# Designing a nanobody against an anti-anti-sigma factor

The target is an anti-anti-sigma factor from Pseudonocardiaceae, or possibly one domain of it. The site is a largely hydrophobic patch of helices and adjoining loops that also carries some positive charge.

Target sequence: MSKVADPHEDPTTIDPRPVPATDVLNLRGAGDLTDTHAAKEIVAPAYAADPATALVLDLTTVTYLTMEAVIPFVTLARRCAARGTSLRVLASEPVRRKLTSLGLHSAFALKQPRAES

Starting nanobody (VHH) sequence: EVQLVESGGGVVQPGRSLRLSCAASGFTISDYVMHWVRQAPGKGLEWIGNILLVGITNYNPSLKSLVTISRDDSTNTLYLQMNSLRAEDTAIYYCARANDFPDPDNPLADLDYWGKGTLVTVSS

Structure prediction before any mutation:
């Protein structure tokens, strides 16, 4: 069960998802993602992970993203929702806007990079 | 091969409702932004609305109260429900698949596959 974060201020809020002591798997994308192959390689380790493992999809250094390249990330989000796996997606503002334009802000639990408080 | 086949058009009396279908093949419909577009006789294309990858819908403000877009992922089919039909709703109705991220300033931009359309005639 995910919680909607306050979009204009994000104080230190403990995420109500699974206990933080569980394993966390980081999936990092970078540069230009222009087809499904690159995106599939990024998410591939998640398919071997235990459902209790929390996933962080870090797209903060992605510089360019095509519609086609988004599809594997959507597939992962649907799988995580079905299995109850915690998924958090980090992205730069331009990438977050693209993902939001596809309606993915709720499915991905998208977060802005945390602002200094 | 990507195909979109609209159906459900026909002659309907004013005030009635009609549901159009768009059967998609060659791709998974929930992986793309899907659109409904219409063209009245002698007029340009009019964007009706779209459905985003997770089912969120957006509508042309002038049509929002009259239409509903939905999708059945198990049958790979897009729907347009139209209510309280008027003579001015007479048009060919098309479904289309977006090629790129939505452009709110030009919602018809980058639609790469179109169906052949289905004619709806609203007549007494």
């Amino acid at each position: 069960m995910s919680k909607v974060a306050d979009p204009h201020e994000d104080p230190t809020t403990i995420d109500p998802r699974p206990v933080p002591a569980t394993d966390v798997l980081n999936l990092r994308g970078a540069g230009d993602l222009t087809d499904t192959h690159a995106a599939k390689e990024i998410v591939a380790p998640a398919y071997a992970a235990d459902p209790a493992t929390a996933l962080v999809l870090d797209l903060t250094t992605v510089t360019y993203l095509t519609m086609e390249a988004v599809i594997p990330f959507v597939t992962l989000a649907r799988r995580c929702a079905a299995r109850g796996t915690s998924l958090r997606v980090l992205a730069s503002e331009p990438v977050r806007r693209k993902l939001t334009s596809l309606g993915l802000h709720s499915a991905f639990a998208l977060k802005q990079p945390r602002a200094e408080s | 091969e990507v195909q979109l086949v609209e159906s459900g058009g026909g002659v309907v009396q004013p005030g009635r409702s009609l549901r159009l279908s768009c059967a998609a093949s060659g791709f998974t419909i929930s992986d793309y932004v899907m659109h409904w577009v219409r063209q009245a006789p002698g007029k340009g294309l009019e964007w009706i609305g779209n459905i985003l990858l997770v089912g969120i819908t957006n509508y042309n403000p002038s049509l929002k109260s009259l239409v509903t877009i939905s999708r059945d992922d198990s049958t790979n089919t897009l729907y347009l429900q139209m209510n309280s039909l008027r003579a001015e709703d007479t048009a060919i109705y098309y479904c289309a698949r977006a090629n790129d991220f939505p452009d709110p300033d030009n919602p018809l931009a980058d639609l790469d596959y179109w169906g052949k359309g289905t004619l709806v005639t609203v007549s007494s």

All structures and outcomes here are computed rather than measured, so real binding may differ. Residues are numbered sequentially along each chain, without an antibody numbering scheme. Each step changes the binding loops (CDRs) of the current lead, the best binder so far.

## Glutamate in place of Ser30

Q: Should glutamate in place of Ser30 make the binder worse than the starting design?

A: No, predicted binding is about the same. In CDR1, Ser30 hydrogen-bonds through its backbone to the target's Arg78. Glutamate keeps that bond and adds packing and a salt bridge to the arginine, while the binder's Tyr32 gains contact with target Ile71. The cost of drawing the charges out of water may cancel the gain. The starting design remains the current lead.

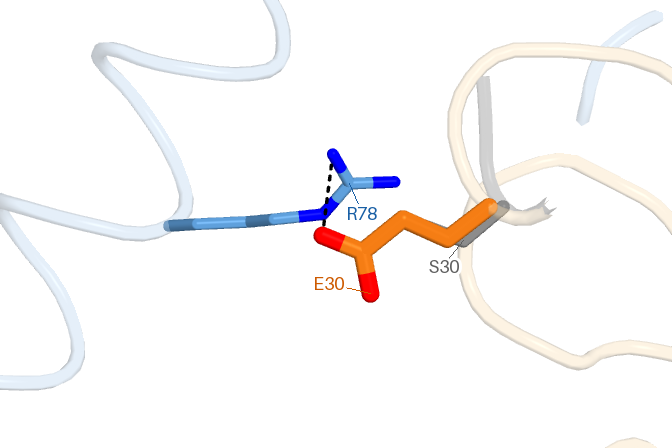
Glutamate in place of Ser30 beside target Arg78, with the old side chain gray, the new one orange and the target blue. These views use one predicted model apiece and draw its polar contacts as dashes; the discussion ignores those that don't recur across predictions.

## Glutamate in place of Ser30, glutamine in place of Leu53

Q: Does glutamate in place of Ser30, together with glutamine in place of Leu53, damage binding?

A: It does; predicted binding suffers badly. Leu53, in CDR2, rests against the target's Val74 and Leu102, and its backbone hydrogen-bonds to target Arg78 and Leu102. The variant cannot be placed reliably on the target. Since the glutamate alone is neutral, the likely cause is a polar amide on a hydrophobic surface.

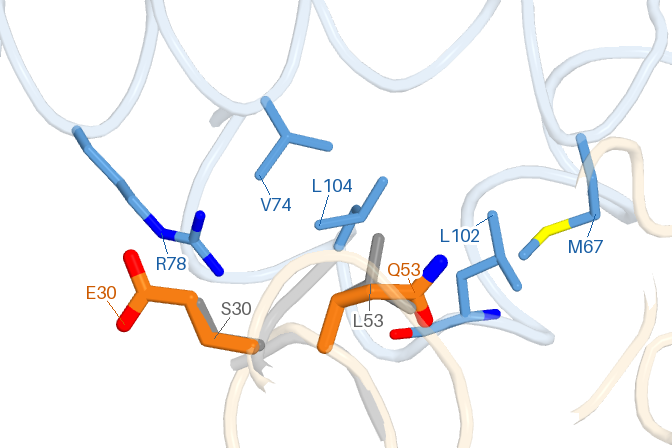
Glutamine in place of Leu53 and glutamate in place of Ser30, overlaid on the earlier pose near target Val74, Arg78 and Leu102.

## Valine in place of Leu53

Q: Is valine in place of Leu53 better, worse or a tie?

A: Worse by far, the prediction says, and no dependable complex emerges. Valine is hydrophobic too, but it is shorter and branches next to the backbone, so it may not fit against the target's Val74 and Leu102 as leucine does.

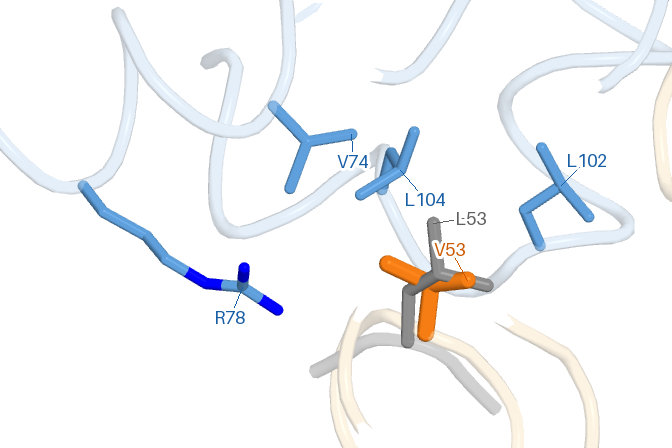
Valine in place of Leu53, overlaid on the earlier pose near target Val74, Arg78, Leu102 and Leu104.

## Asparagine in place of Asp31, alanine in place of Pro102

Q: Should asparagine in place of Asp31, with alanine in place of Pro102, bind worse than the current lead?

A: Yes, it is expected to bind much worse. Asp31 in CDR1 touches the target's Ile71 and forms a salt bridge with its Arg78. Pro102 in CDR3 lies against target Ser101 and Leu102. The variant's position is uncertain, and this step cannot separate the loss of a charge from the loss of a rigid ring.

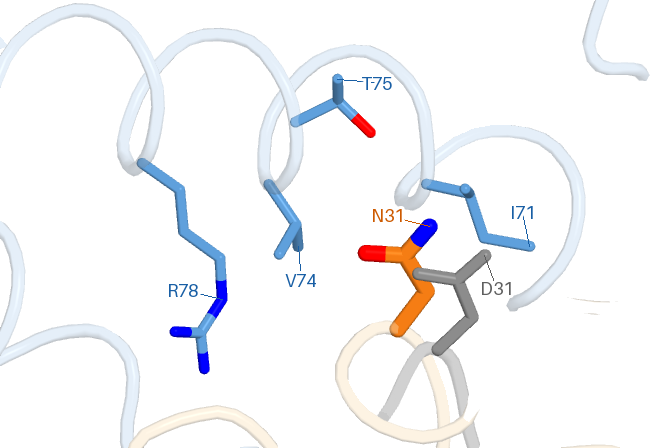
Asparagine in place of Asp31, with target Ile71, Val74, Thr75 and Arg78.

## Leucine in place of Val54

Q: Does leucine in place of Val54 harm binding?

A: It doesn't; predicted binding improves greatly. Valine at this CDR2 position contacts the target's Gly103, whereas leucine reaches its Arg78 and Leu104. A nonpolar tip plausibly suits both that leucine and the hydrocarbon stem of the arginine. This variant becomes the current lead.

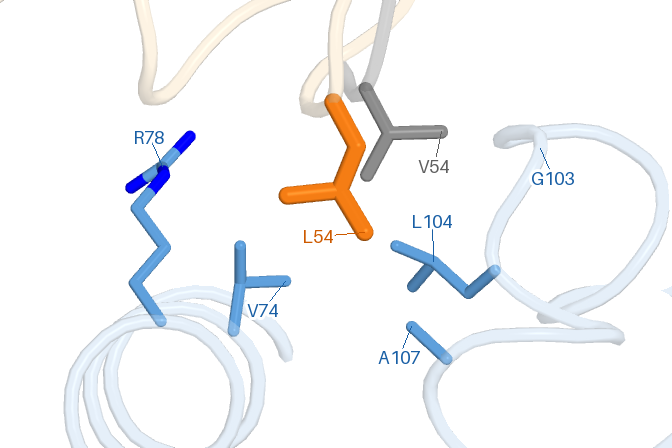
Leucine in place of Val54, with target Arg78, Gly103 and Leu104.

## Isoleucine in place of Leu53

Q: Which label fits isoleucine in place of Leu53: better, worse or tie?

A: Worse, as modelled. Isoleucine keeps leucine's contacts with the target's Val74, Leu102 and Arg78, adds Leu104, and makes a backbone hydrogen bond to Leu102 that the current lead lacks. The binder's Tyr32 and Val33 pick up target Met67 and Leu102 respectively, while its Ile56 leaves target Gly103. These contacts do not explain the decline, though branching next to the backbone, shared with valine, may be unwelcome.

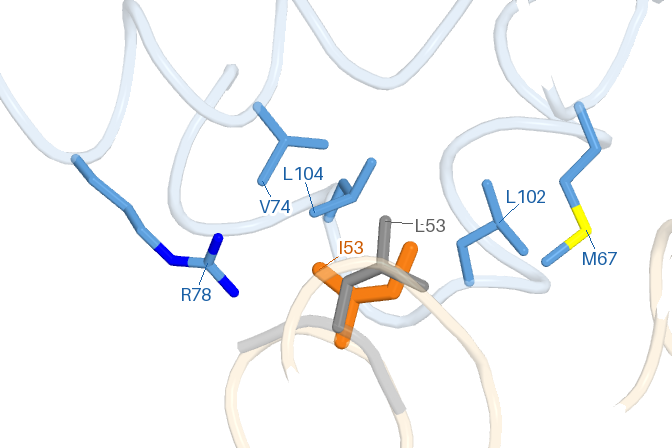
Isoleucine in place of Leu53, with target Val74, Arg78, Leu102 and Leu104.

## Leucine in place of Val33, isoleucine in place of Phe101

Q: Would leucine in place of Val33, plus isoleucine in place of Phe101, weaken the current lead?

A: Yes, computed binding is far weaker, with no trustworthy placement. Val33 in CDR1 only grazes the target's Leu102, but Phe101 in CDR3 nestles among target Leu65, Thr66, Met67, Val70, Lys98 and Leu102. Losing that ring seems the likelier cause, although neither change is isolated.

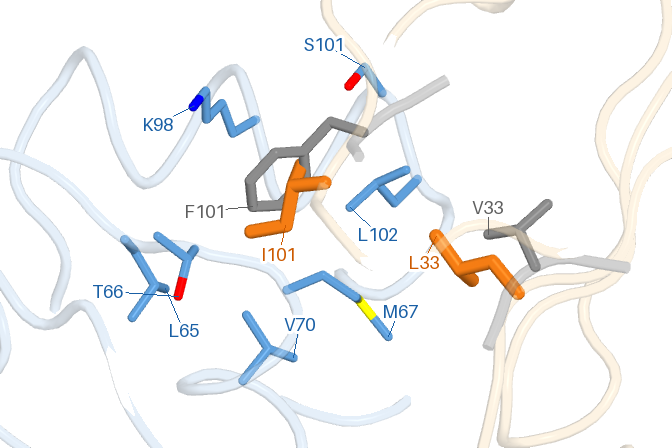
Isoleucine in place of Phe101 and leucine in place of Val33, with target Met67, Val70, Lys98 and Leu102.

## Glycine in place of Asp31

Q: Is binding damaged by glycine in place of Asp31?

A: It is; predicted binding drops sharply. The salt bridge to the target's Arg78 disappears, and packing against its Ile71 dwindles to a faint touch. The position appears to need a side chain that reaches these residues, and glycine may also loosen CDR1.

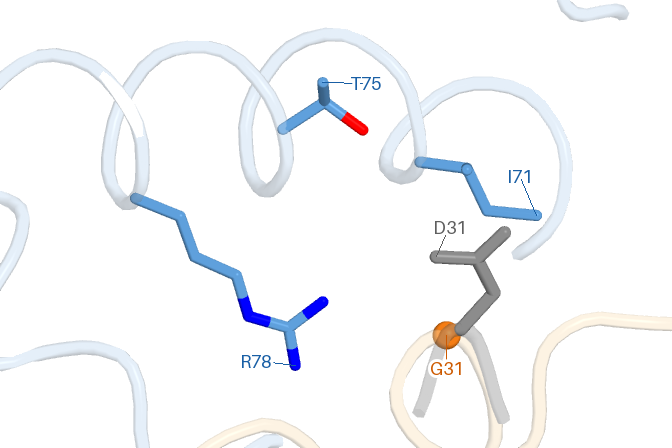
Glycine in place of Asp31, with target Ile71, Thr75 and Arg78.

## Phenylalanine in place of Leu52

Q: Does phenylalanine in place of Leu52 come out better, worse or tied?

A: Much worse in the prediction. Leu52 in CDR2 sits against the target's Leu102, and the variant finds no convincing way to dock. A bulky, rigid ring may not fit the space that leucine occupies.

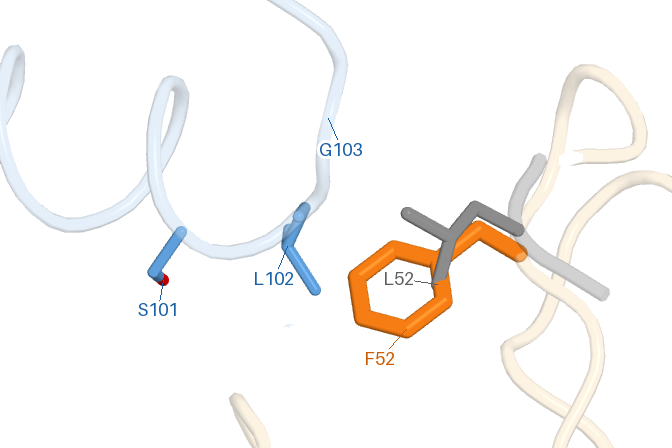
Phenylalanine in place of Leu52, with target Ser101, Leu102 and Gly103.

## Threonine in place of Phe101

Q: Should threonine in place of Phe101 bind worse than the current lead?

A: Yes, it is predicted to bind far worse, and its bound arrangement is unclear. Small, polar threonine probably cannot cover the broad surface that phenylalanine meets around the target's Met67, Val70 and Leu102.

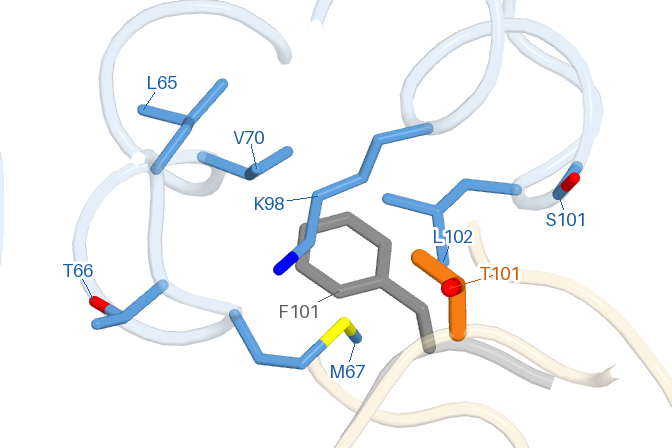
Threonine in place of Phe101, with target Leu65, Met67, Val70 and Leu102.

## Asparagine in place of Asp31, threonine in place of Leu54

Q: Does asparagine in place of Asp31, combined with threonine in place of Leu54, hurt binding?

A: It doesn't; modelled binding improves. Asn31 stays against the target's Ile71 and exchanges the salt bridge with Arg78 for a hydrogen bond. Thr54 gives up target Arg78 but keeps Leu104, and it both touches Gly103 and hydrogen-bonds to its backbone. Glycine leaves its backbone accessible, which may suit a short hydroxyl-bearing partner. Neither change can be credited alone, and both pass into the current lead.

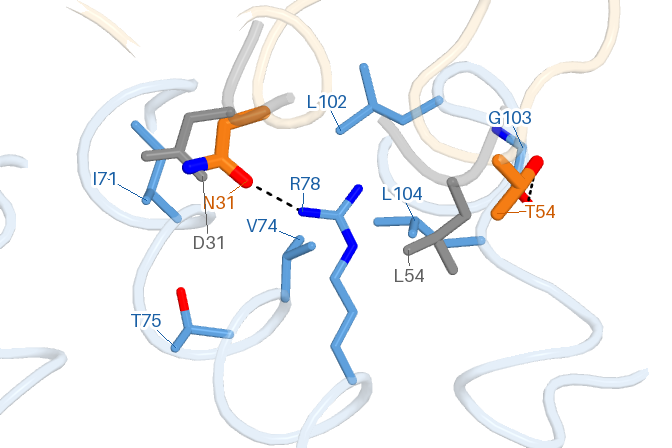
Threonine in place of Leu54 and asparagine in place of Asp31, with target Ile71, Arg78, Gly103 and Leu104.

## Glutamine in place of Thr54

Q: Is glutamine in place of Thr54 better, worse or a tie?

A: Worse, by a large predicted margin. Glutamine still touches the target's Gly103 and Leu104 and extends to Ala107, but the hydrogen bond to Gly103 is gone. Reaching Leu104 is apparently not enough. A long polar side chain may offer neither threonine's well-placed bond nor leucine's hydrophobic fit.

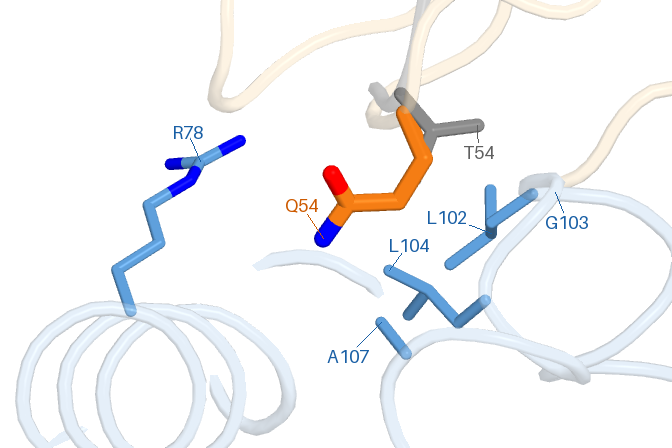
Glutamine in place of Thr54, with target Gly103, Leu104 and Ala107.

## Proline in place of Asn99

Q: Should proline in place of Asn99 leave the binder worse off?

A: Yes, expected binding is much poorer, and no reliable complex forms in the model. Asn99 in CDR3 only brushes the target's Met67, so lost contact explains little. Proline restricts the backbone and may distort the loop that presents the binder's Phe101.

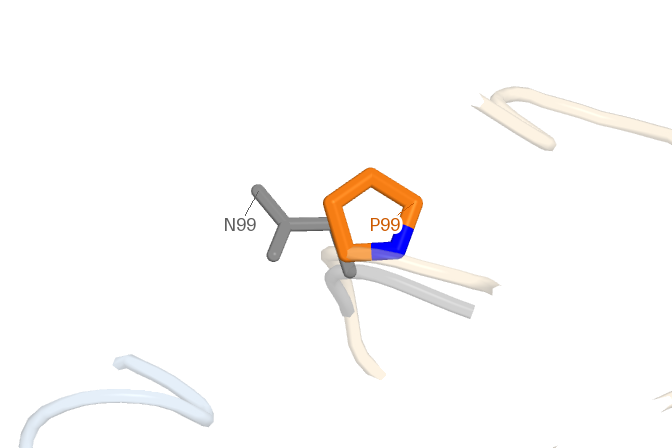
Proline in place of Asn99, with no target residue near enough to draw.

## Valine in place of Pro102

Q: Does valine in place of Pro102 damage binding?

A: It does; computed binding suffers heavily. The proline leans on the target's Ser101, and the valine variant cannot be positioned with confidence. The two are similar in size, so proline's value may lie in shaping CDR3. That would also fit the earlier loss in the variant with alanine here.

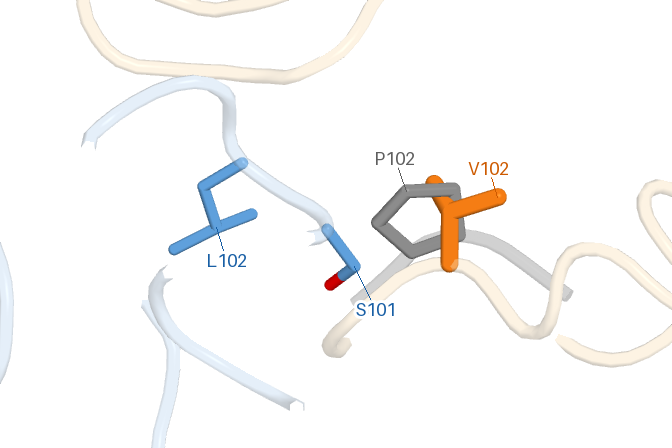
Valine in place of the binder's Pro102, with target Ser101 and Leu102.

## Tyrosine in place of Phe101

Q: How does tyrosine in place of Phe101 rate: better, worse or tie?

A: Far worse, as predicted. Tyrosine hydrogen-bonds to the backbone of the target's Leu65 and keeps Thr66, Met67, Lys98 and Leu102, but it loses the packing against Leu65 and Val70. The hydroxyl may shift the ring out of its hydrophobic seat, at a cost the new bond does not repay.

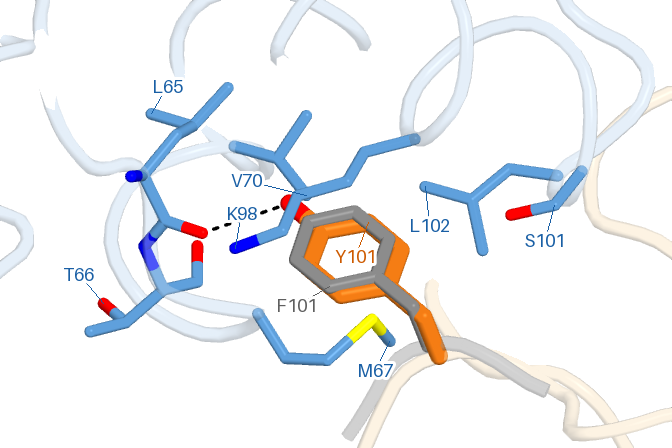
Tyrosine in place of Phe101, with target Leu65, Met67, Val70 and Lys98.

## Phenylalanine in place of Ile29, glycine in place of Asp105

Q: Would phenylalanine in place of Ile29, with glycine in place of Asp105, bind worse than the current lead?

A: Yes, much worse according to the model, which gives no credible docking. Neither Ile29 in CDR1 nor Asp105 in CDR3 touches the target consistently, so contacts offer no explanation. Either change might disturb the shape of its loop.

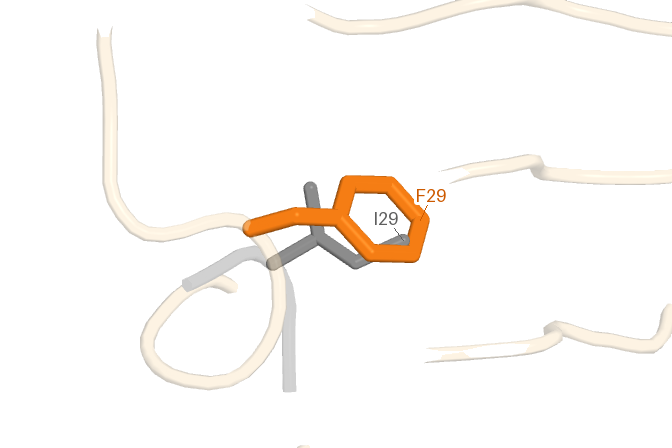
Phenylalanine in place of Ile29, with no target residue close enough to show.

## Tyrosine in place of Ser30, glutamine in place of Leu52

Q: Does tyrosine in place of Ser30, alongside glutamine in place of Leu52, impair binding?

A: It does; predicted binding falls steeply, and the binder's placement becomes doubtful. Ser30 bonds to the target's Arg78 through its backbone, which tyrosine could in principle also do. Leu52 covers target Leu102 and Gly103, where a polar amide may fit poorly. The two effects cannot be separated here.

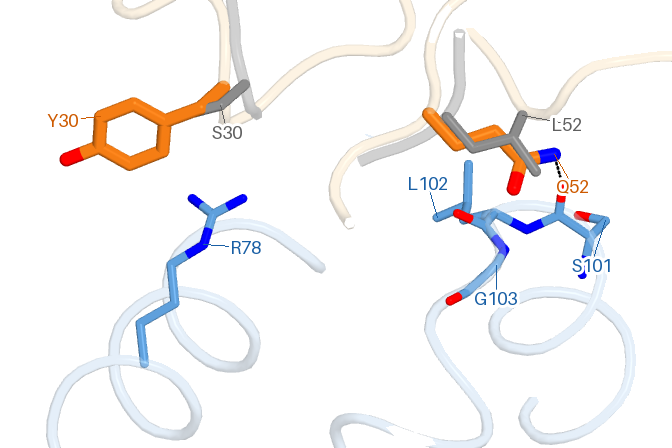
Glutamine in place of Leu52 and tyrosine in place of Ser30, with target Arg78, Leu102 and Gly103.

## Threonine in place of Leu52

Q: Is threonine in place of Leu52 better than, worse than or level with the current lead?

A: Worse, and the predicted loss is large. Threonine still meets the target's Leu102 and Gly103, but the binder's Thr54 loses target Leu104. The binder's framework Arg71 is no longer close to the like-charged target Arg78, yet that does not rescue the variant. The smaller side chain probably buries less hydrophobic surface and may let CDR2 shift.

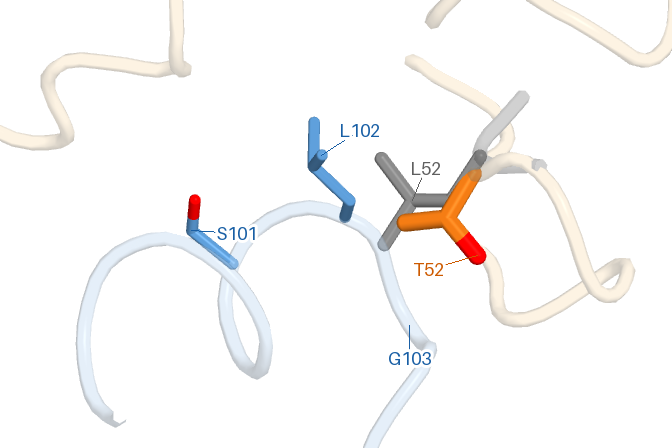
Threonine in place of Leu52, with target Ser101, Leu102 and Gly103.

## The resulting design

The best design overall has asparagine in place of Asp31 and threonine in place of Val54. It is predicted to bind far better than the start, with moderate confidence in the modelled interface.

Final sequence: EVQLVESGGGVVQPGRSLRLSCAASGFTISNYVMHWVRQAPGKGLEWIGNILLTGITNYNPSLKSLVTISRDDSTNTLYLQMNSLRAEDTAIYYCARANDFPDPDNPLADLDYWGKGTLVTVSS

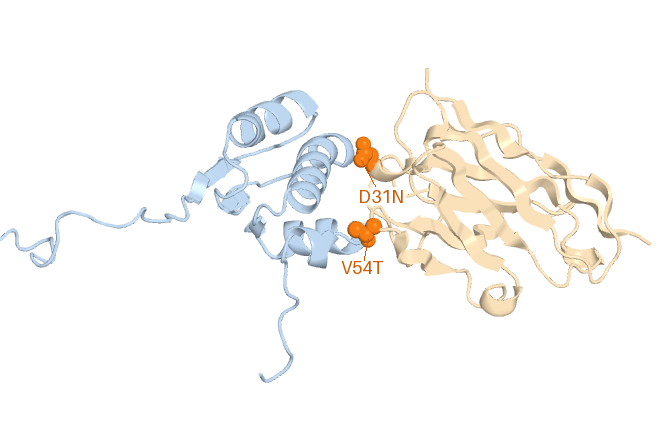
The whole final complex, with the target pale blue, the binder pale orange and the changed side chains, Asn31 and Thr54, as orange spheres.

## What this target wants from a binder

The predictions favor closely fitted hydrophobic side chains around the target's Leu102. The binder's Phe101 fills the patch by target Met67 and Val70, its Leu53 spans target Val74 and Leu102, and its Leu52 covers target Leu102 and Gly103. The binder's Pro102 meets target Ser101 and probably steadies CDR3.

Around this core, they favor asparagine or aspartate at binder position 31, able to touch target Ile71 and bond with Arg78. At binder position 54 they favor leucine against target Leu104 or, better still when paired with Asn31, threonine bonded to the backbone of target Gly103.

The predictions argue against smaller or hydroxyl-bearing replacements for the binder's Phe101, polar or aromatic residues at 52, valine, isoleucine or glutamine at 53, glutamine at 54, glycine at 31 and proline at 99. An added salt bridge at 30 brings no clear predicted gain, and at this site a good fit appears to matter more than extra contacts.